# Designing a minibinder against bacterial ferritin

A tryptophan lies on one helix of bacterial ferritin, its broad ring flanked by glutamates, a tyrosine and an arginine. Our 64-residue minibinder, built from two helices, lies across this surface.

Target sequence: MAGASESYHEPIEQLSEKTRDMHRALVSVQEELEAVDWYQQRADATDDEELKGLLLHNMREEIEHACMVLEWLRRNHPDFAEQMKIYLFTEKPILEAEEEDADLSDASRSGPTKSLNKFTIGSMKGESKS

Starting binder: SRPLSRAELRARIFEILFDIKVAIMILEVYKRRNPGENAEVIQEIIEILERTHRRLKRIRWDLL

Backbone model:
């Protein structure tokens, strides 16, 4: 794995065009969401109401752009589409949707103890970057 | 002093792009509040920053 670019974990020559397009979309969403966070922080910090309004306006544009790229991912990646259908635009509590998805996934497996496949949300967090 | 990775460089450029947009917003507020020849000077600075932003945005795109 020596020599790969730091945003690519393997040499670019070994990646398909589909993987490259997905990388571009994922990086774009990450950056849009970072900008949302930074705009909100700057908006909270300023005493100037007109500047605060501009910052929040631009934050909402970043949210729009993030959602546009998320929709591209939904259209172009079946696993994104499947998970988005389960969790987005639903009336049920998120943890109930998670339980129903786990139950349906387990229905094709033999296994008597399906409840042991569920996890507590407090222990589910992967440690993100530090 | 290790050279920046491609990903590190891209991330630093993105943060600079963000800072330039914030600076432009601040200048737009000040331009509105300072009409006349002050507004013209402020507008010239905004245009320089907008060109710089576009150039850096292209460089960042090329790093993807």
């Amino acid at each position: 794995m020596a020599g790969a670019s730091e945003s690519y974990h393997e040499p670019i020559e070994q990646l398909s065009e589909k993987t490259r397009d997905m990388h571009r979309a994922l990086v774009s969403v990450q950056e849009e969401l970072e900008a949302v966070d930074w705009y909100q922080q700057r908006a909270d910090a300023t005493d100037d109401e007109e500047l605060k309004g501009l910052l929040l306006h631009n934050m909402r544009e970043e949210i729009e752009h993030a959602c546009m790229v998320l929709e591209w991912l939904r259209r172009n990646h079946p696993d994104f589409a499947e998970q988005m259908k389960i969790y987005l635009f639903t009336e049920k509590p998120i943890l109930e949707a998670e339980e129903e998805d786990a139950d349906l996934s387990d229905a094709s497996r033999s296994g008597p103890t399906k409840s042991l496949n569920k996890f507590t949300i407090g222990s589910m967090k992967g440690e993100s970057k530090s | 002093s290790r050279p920046l990775s491609r990903a590190e460089l891209r991330a630093r450029i993105f943060e600079i792009l963000f800072d330039i947009k914030v600076a432009i917003m601040i200048l737009e507020v000040y331009k509105r509040r300072n009409p006349g020849e002050n507004a013209e000077v402020i507008q010239e600075i905004i245009e320089i920053l907008e060109r710089t932003h576009r150039r850096l945005k292209r460089i960042r795109w090329d790093l993807l």

All structures and binding outcomes here are computed predictions, not measurements. Each round edits the working design, meaning the best so far.

## Around target E31 and V27

Round 1 changes R to I at position 10 and L to F at position 64, and the binder is predicted to engage far less tightly than the starting design. Originally, binder R10 forms a salt bridge with target E31 and a hydrogen bond with S7, while the terminal L64 rests on target V27. The variant has no reliable placement, so its contacts are unknown.

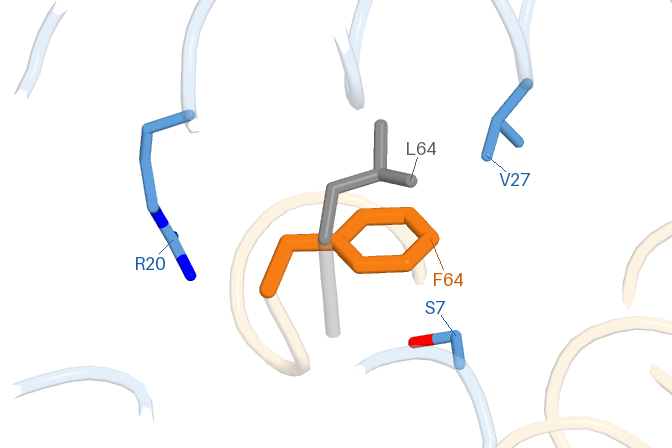
L to F at position 64, overlaid on the earlier pose, with the old side chain gray, the new orange, and target S7, R20 and V27 blue. Dashes in these pictures mark polar contacts in a single prediction; the discussion ignores those that don't recur across predictions.

Round 2 tries L to F at position 64 alone, and predicted binding is about unchanged. The ring reaches target H23 and R24 as well as V27, without evident benefit, so leucine stays. This points to losing R10 as the problem in round 1.

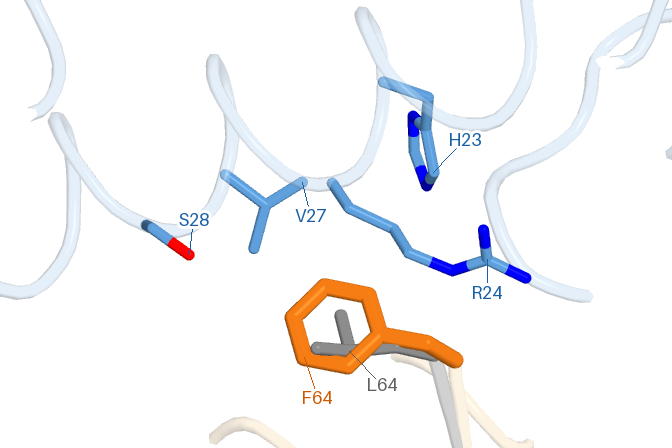
L to F at position 64, beside target H23, R24, V27 and S28.

In round 3, the variant with R to K at position 2 and R to H at position 10 is predicted to bind less strongly. Neither residue at position 2 makes steady contact. Binder H10 hydrogen-bonds to target E31, but this shorter, mostly neutral side chain gives up the salt bridge and the bond to S7, a plausible cost.

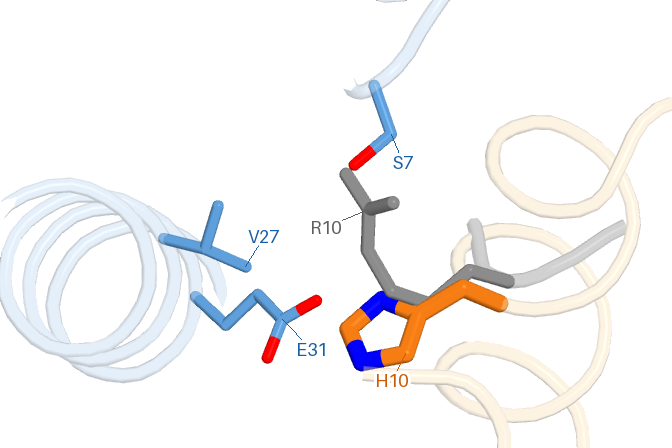
R to H at position 10, beside target S7, V27 and E31.

With R to H at position 10 and E to K at position 15, the binder of round 4 has a weaker modelled hold. Here H10 only grazes target V27 and E31, while K15 lies against target W38 as the glutamate does. The shared edit again suggests that arginine matters, and the starting design stands.

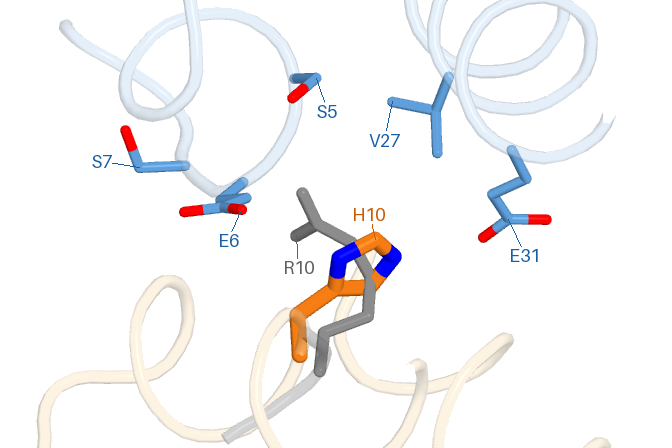
R to H at position 10, with target S5, E6, S7, V27 and E31.

## Along the first helix and at the tail

Round 5 changes F to M at position 18 and R to E at position 33, and predicted binding is far looser. In the working design, F18 nestles among target A35, W38, Y39 and R42, and R33 pairs with target D48 and E50. The variant cannot be placed with confidence. Losing the ring, or facing two acids with a third, could each be responsible.

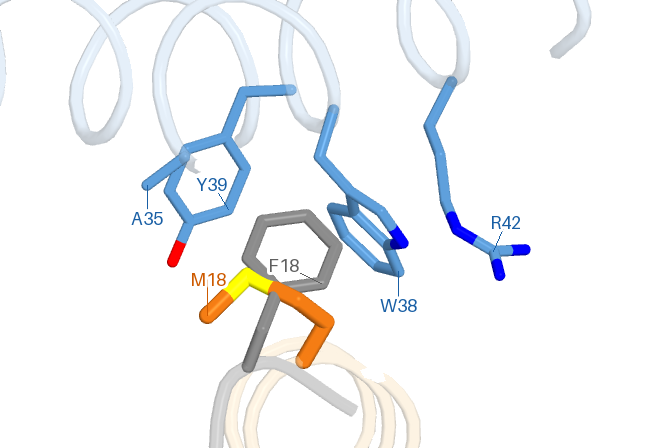
F to M at position 18, among target A35, W38, Y39 and R42.

Round 6, A to R at position 7 with L to I at position 64, is expected to bind much like the working design. Position 7 touches target E6 either way. Binder I64 keeps target V27 and adds R24, plus backbone hydrogen bonds with Y8 and H23. Extra contacts need not mean improvement, and neither edit is kept.

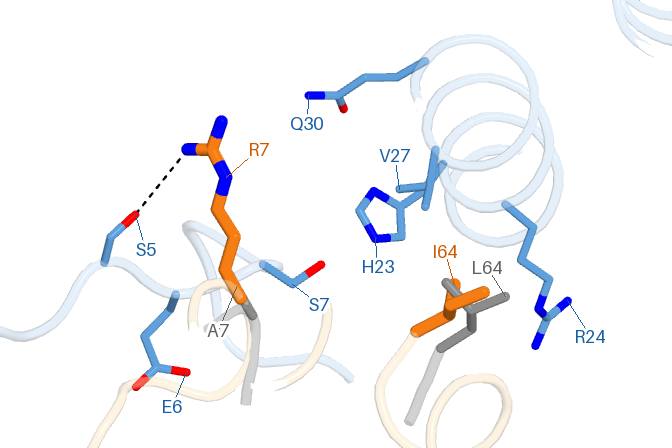
A to R at position 7 and L to I at position 64, with target residues including E6, H23, R24 and V27.

In round 7, the variant with F to H at position 14 and L to F at position 64 is predicted to engage more strongly. Binder H14 preserves the packing against target E31 and W38, reaches E34, and hydrogen-bonds to the backbone of E31. Binder F64 meets target R24 and V27, while F18 loses target A35.

Since the tail edit alone changes little, histidine probably supplies the gain: a polar ring suits a spot bordered by both tryptophan and glutamates. Both edits enter the working design.

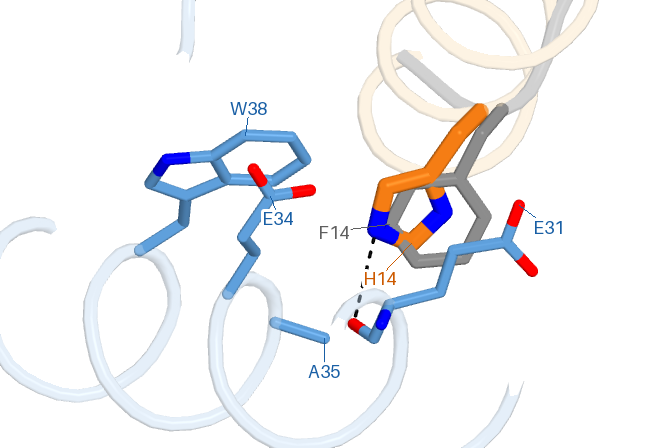
F to H at position 14, beside target E31, E34, A35 and W38.

With H to R at position 14 and E to Y at position 15, round 8 gives a far weaker computed hold. Binder R14 keeps the backbone bond and forms a salt bridge with target E34, and Y15 still lies on target W38. However, binder R10 loses its bridge to target E31, and A7 leaves target S7. The bulkier pair may unsettle its neighbours.

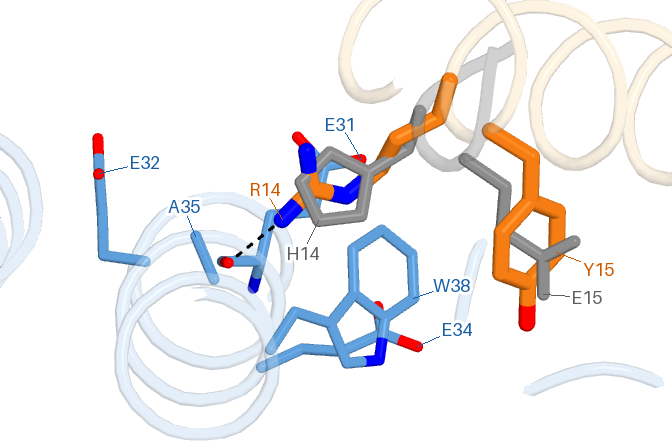
H to R at position 14 and E to Y at position 15, near target E31, E32, E34, A35 and W38.

Round 9 changes I to A at position 26 and R to K at position 32, and the binder is predicted to engage far less tightly. The working design sets I26 against target L51 and pairs R32 with target E50. No dependable pose emerges for the variant. Alanine removes hydrophobic bulk and lysine presents its charge differently, but we cannot separate their effects.

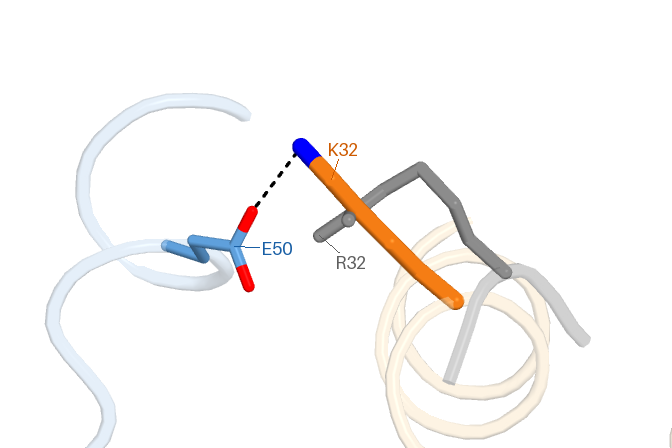
R to K at position 32, beside target E50.

Round 10, F to Q at position 64, comes out looser in the prediction. Glutamine retains target R24 but loses V27. Leucine, isoleucine and phenylalanine all reach that valine and fare alike, suggesting that hydrophobic character matters here more than exact shape.

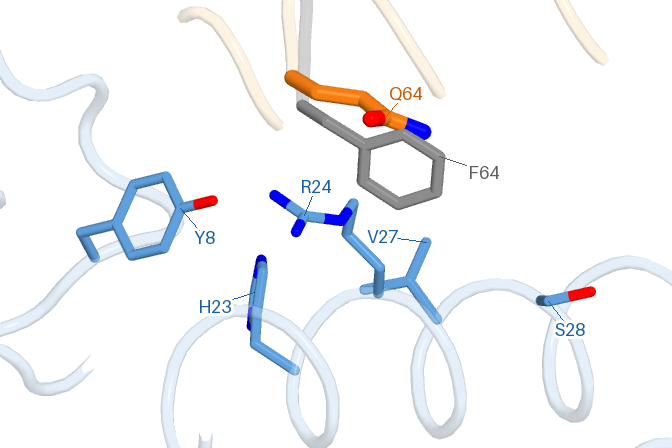
F to Q at position 64, near target Y8, H23, R24, V27 and S28.

## The second helix and the middle of the site

In round 11, the variant with N to D at position 38 and R to H at position 60 is predicted to bind more strongly. Binder position 38 has no steady target contact before or after, while position 60 exchanges a salt bridge with target E31 for a hydrogen bond. These contacts do not explain the gain, and neither edit is tested alone. Both are carried forward.

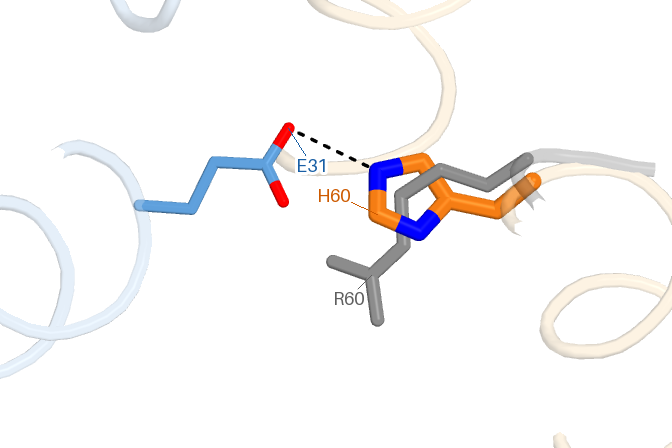
R to H at position 60, beside target E31.

With R to L at position 12 and D to E at position 19, round 12 has a far weaker predicted grip. In the working design, R12 makes no lasting target contact and D19 just brushes target R42. The variant's placement is uncertain, and such sparse starting contacts leave the large loss unexplained.

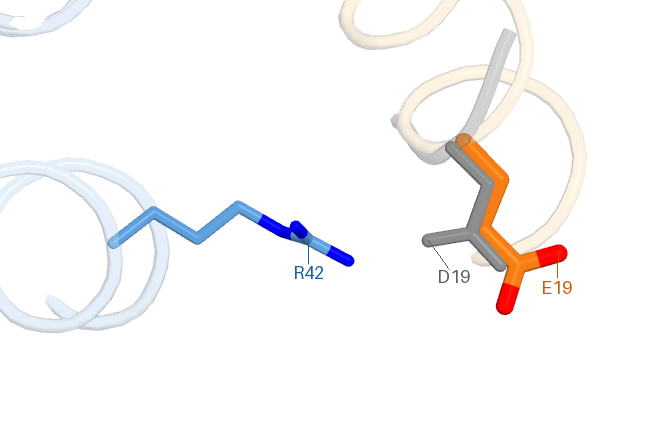
D to E at position 19, overlaid on the earlier pose beside target R42.

Round 13 changes F to I at position 18, and the binder is expected to engage less tightly. Isoleucine keeps target W38 and Y39 and gains A35, but loses R42. Binder V22 also picks up target Y39. A flat ring apparently fits this aromatic and arginine surface better than a branched side chain does.

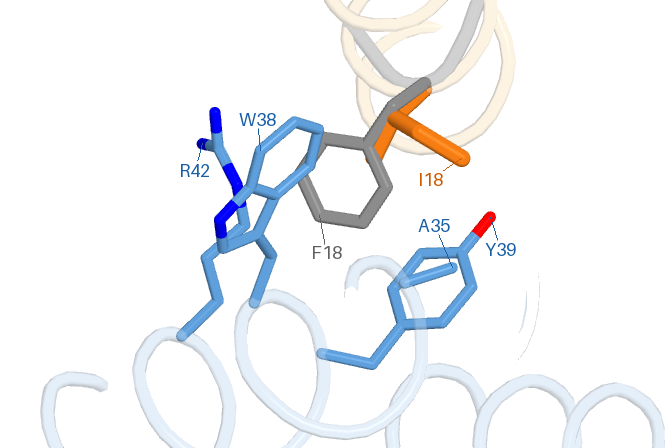
F to I at position 18, among target A35, W38, Y39 and R42.

## The leucine patch and the helix facing it

Round 14, M to L at position 25 with F to Q at position 64, is predicted to roughly match the working design. Binder L25 keeps target L54 and L55 but drops Y39 and N58. Binder Q64 again loses target V27, and W61 loses target R24. Since glutamine alone is unfavorable in round 10, leucine may be compensating, although the background now differs. Neither edit is kept.

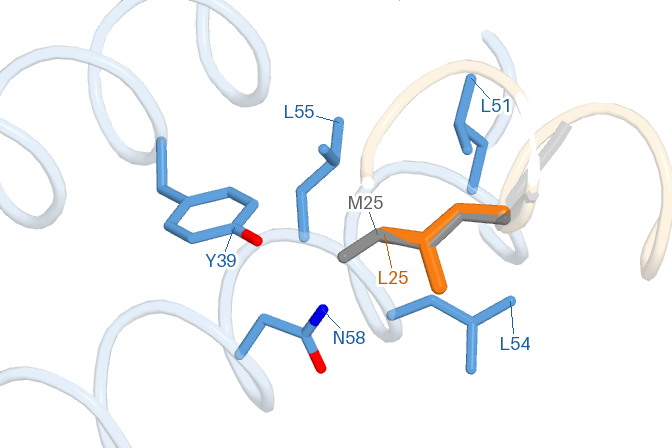
M to L at position 25, near target Y39, L51, L54, L55 and N58.

In round 15, the variant with E to N at position 8 and I to H at position 26 shows weaker computed binding. Position 8 loses only a glancing contact with target E6. Binder H26 still meets target L51, but a polar ring is plausibly a poorer partner for leucine than isoleucine is.

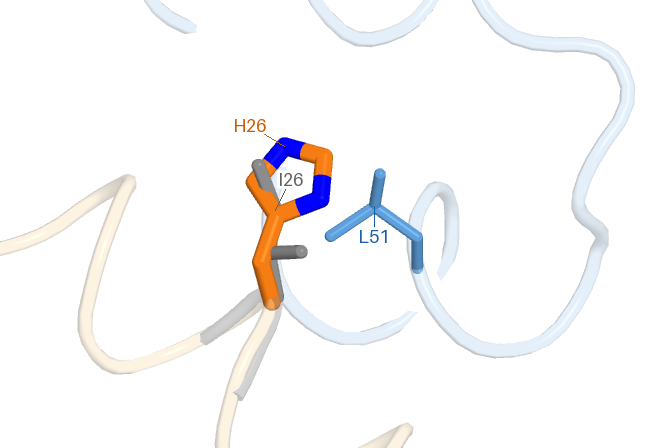
I to H at position 26, beside target L51.

With H to L at position 14 and K to M at position 21, the binder of round 16 is predicted to hold far less firmly. Position 21 skims target Y39 and N58 either way. Binder L14 still contacts target E31 and W38, but cannot make histidine's hydrogen bonds to E34 and the E31 backbone. Binder W61 and F64 also lose their packing, although R10 gains target V27. The result fits a need for hydrogen bonding at position 14, without isolating it.

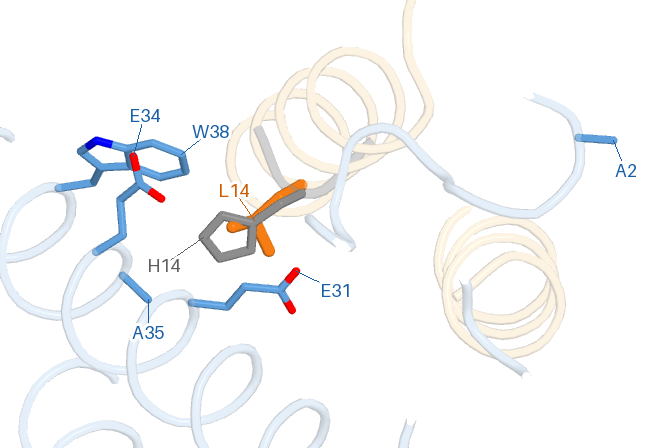
H to L at position 14, with target residues including E31, E34, A35 and W38.

Round 17 changes M to A at position 25, and the binder is predicted to engage more tightly. Methionine lies against target Y39, L54, L55 and N58, whereas alanine only grazes L51, L54, L55 and N58. Binder V22 also loses target R42. Lost contacts do not explain a gain, but less bulk may let the helix settle more comfortably, which would also fit leucine's possible compensation in round 14. The edit is kept.

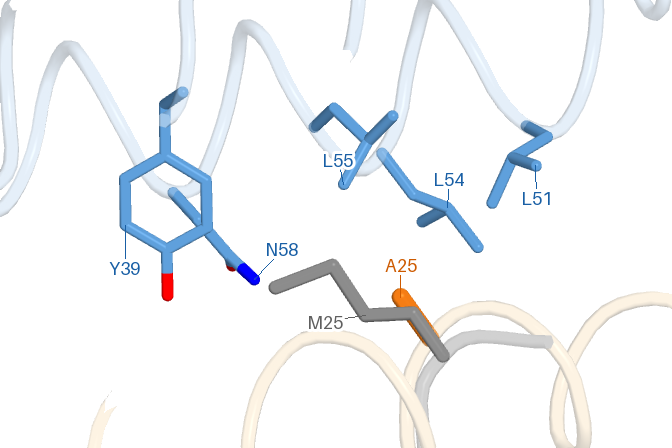
M to A at position 25, near target Y39, L51, L54, L55 and N58.

## The whole interface

The best design comes from round 17. It carries H14, A25, D38, H60 and F64, and its predicted binding is far stronger than the starting design's.

Final binder: SRPLSRAELRARIHEILFDIKVAIAILEVYKRRNPGEDAEVIQEIIEILERTHRRLKRIHWDLF

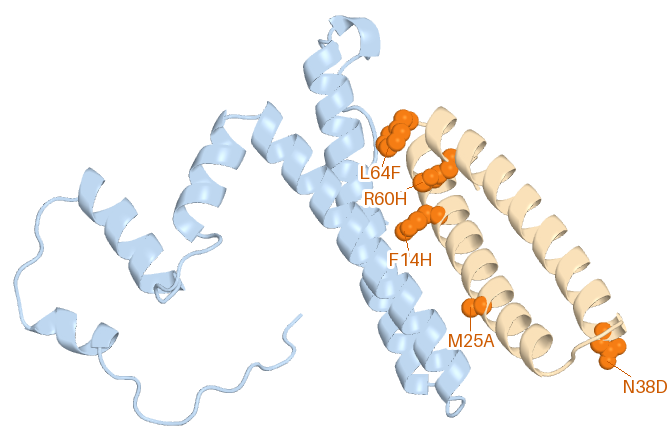
The final complex, with the target pale blue, the binder pale orange and the side chains that differ from the start as orange spheres.

At the centre, the predictions favor two binder rings: H14, hydrogen-bonding to target E31 and E34 beside W38, and F18, lying against target W38, Y39 and R42. They favor arginine at position 10 to pair with target E31, which binder H60 also reaches, and a hydrophobic residue at position 64 for target V27.

At the other end, they favor a small residue at position 25 next to the hydrophobic I26, which covers target L51. Binder R32 and R33 meet the acidic patch of target D48 and E50, and D19 pairs with target R42, though support for these charges and for I26 comes only from paired edits.

The predictions argue against removing R10, replacing the ring at position 18 or making position 64 polar. Paired edits also caution against leucine or arginine at position 14, a small or polar residue at 26, and an acid at 33.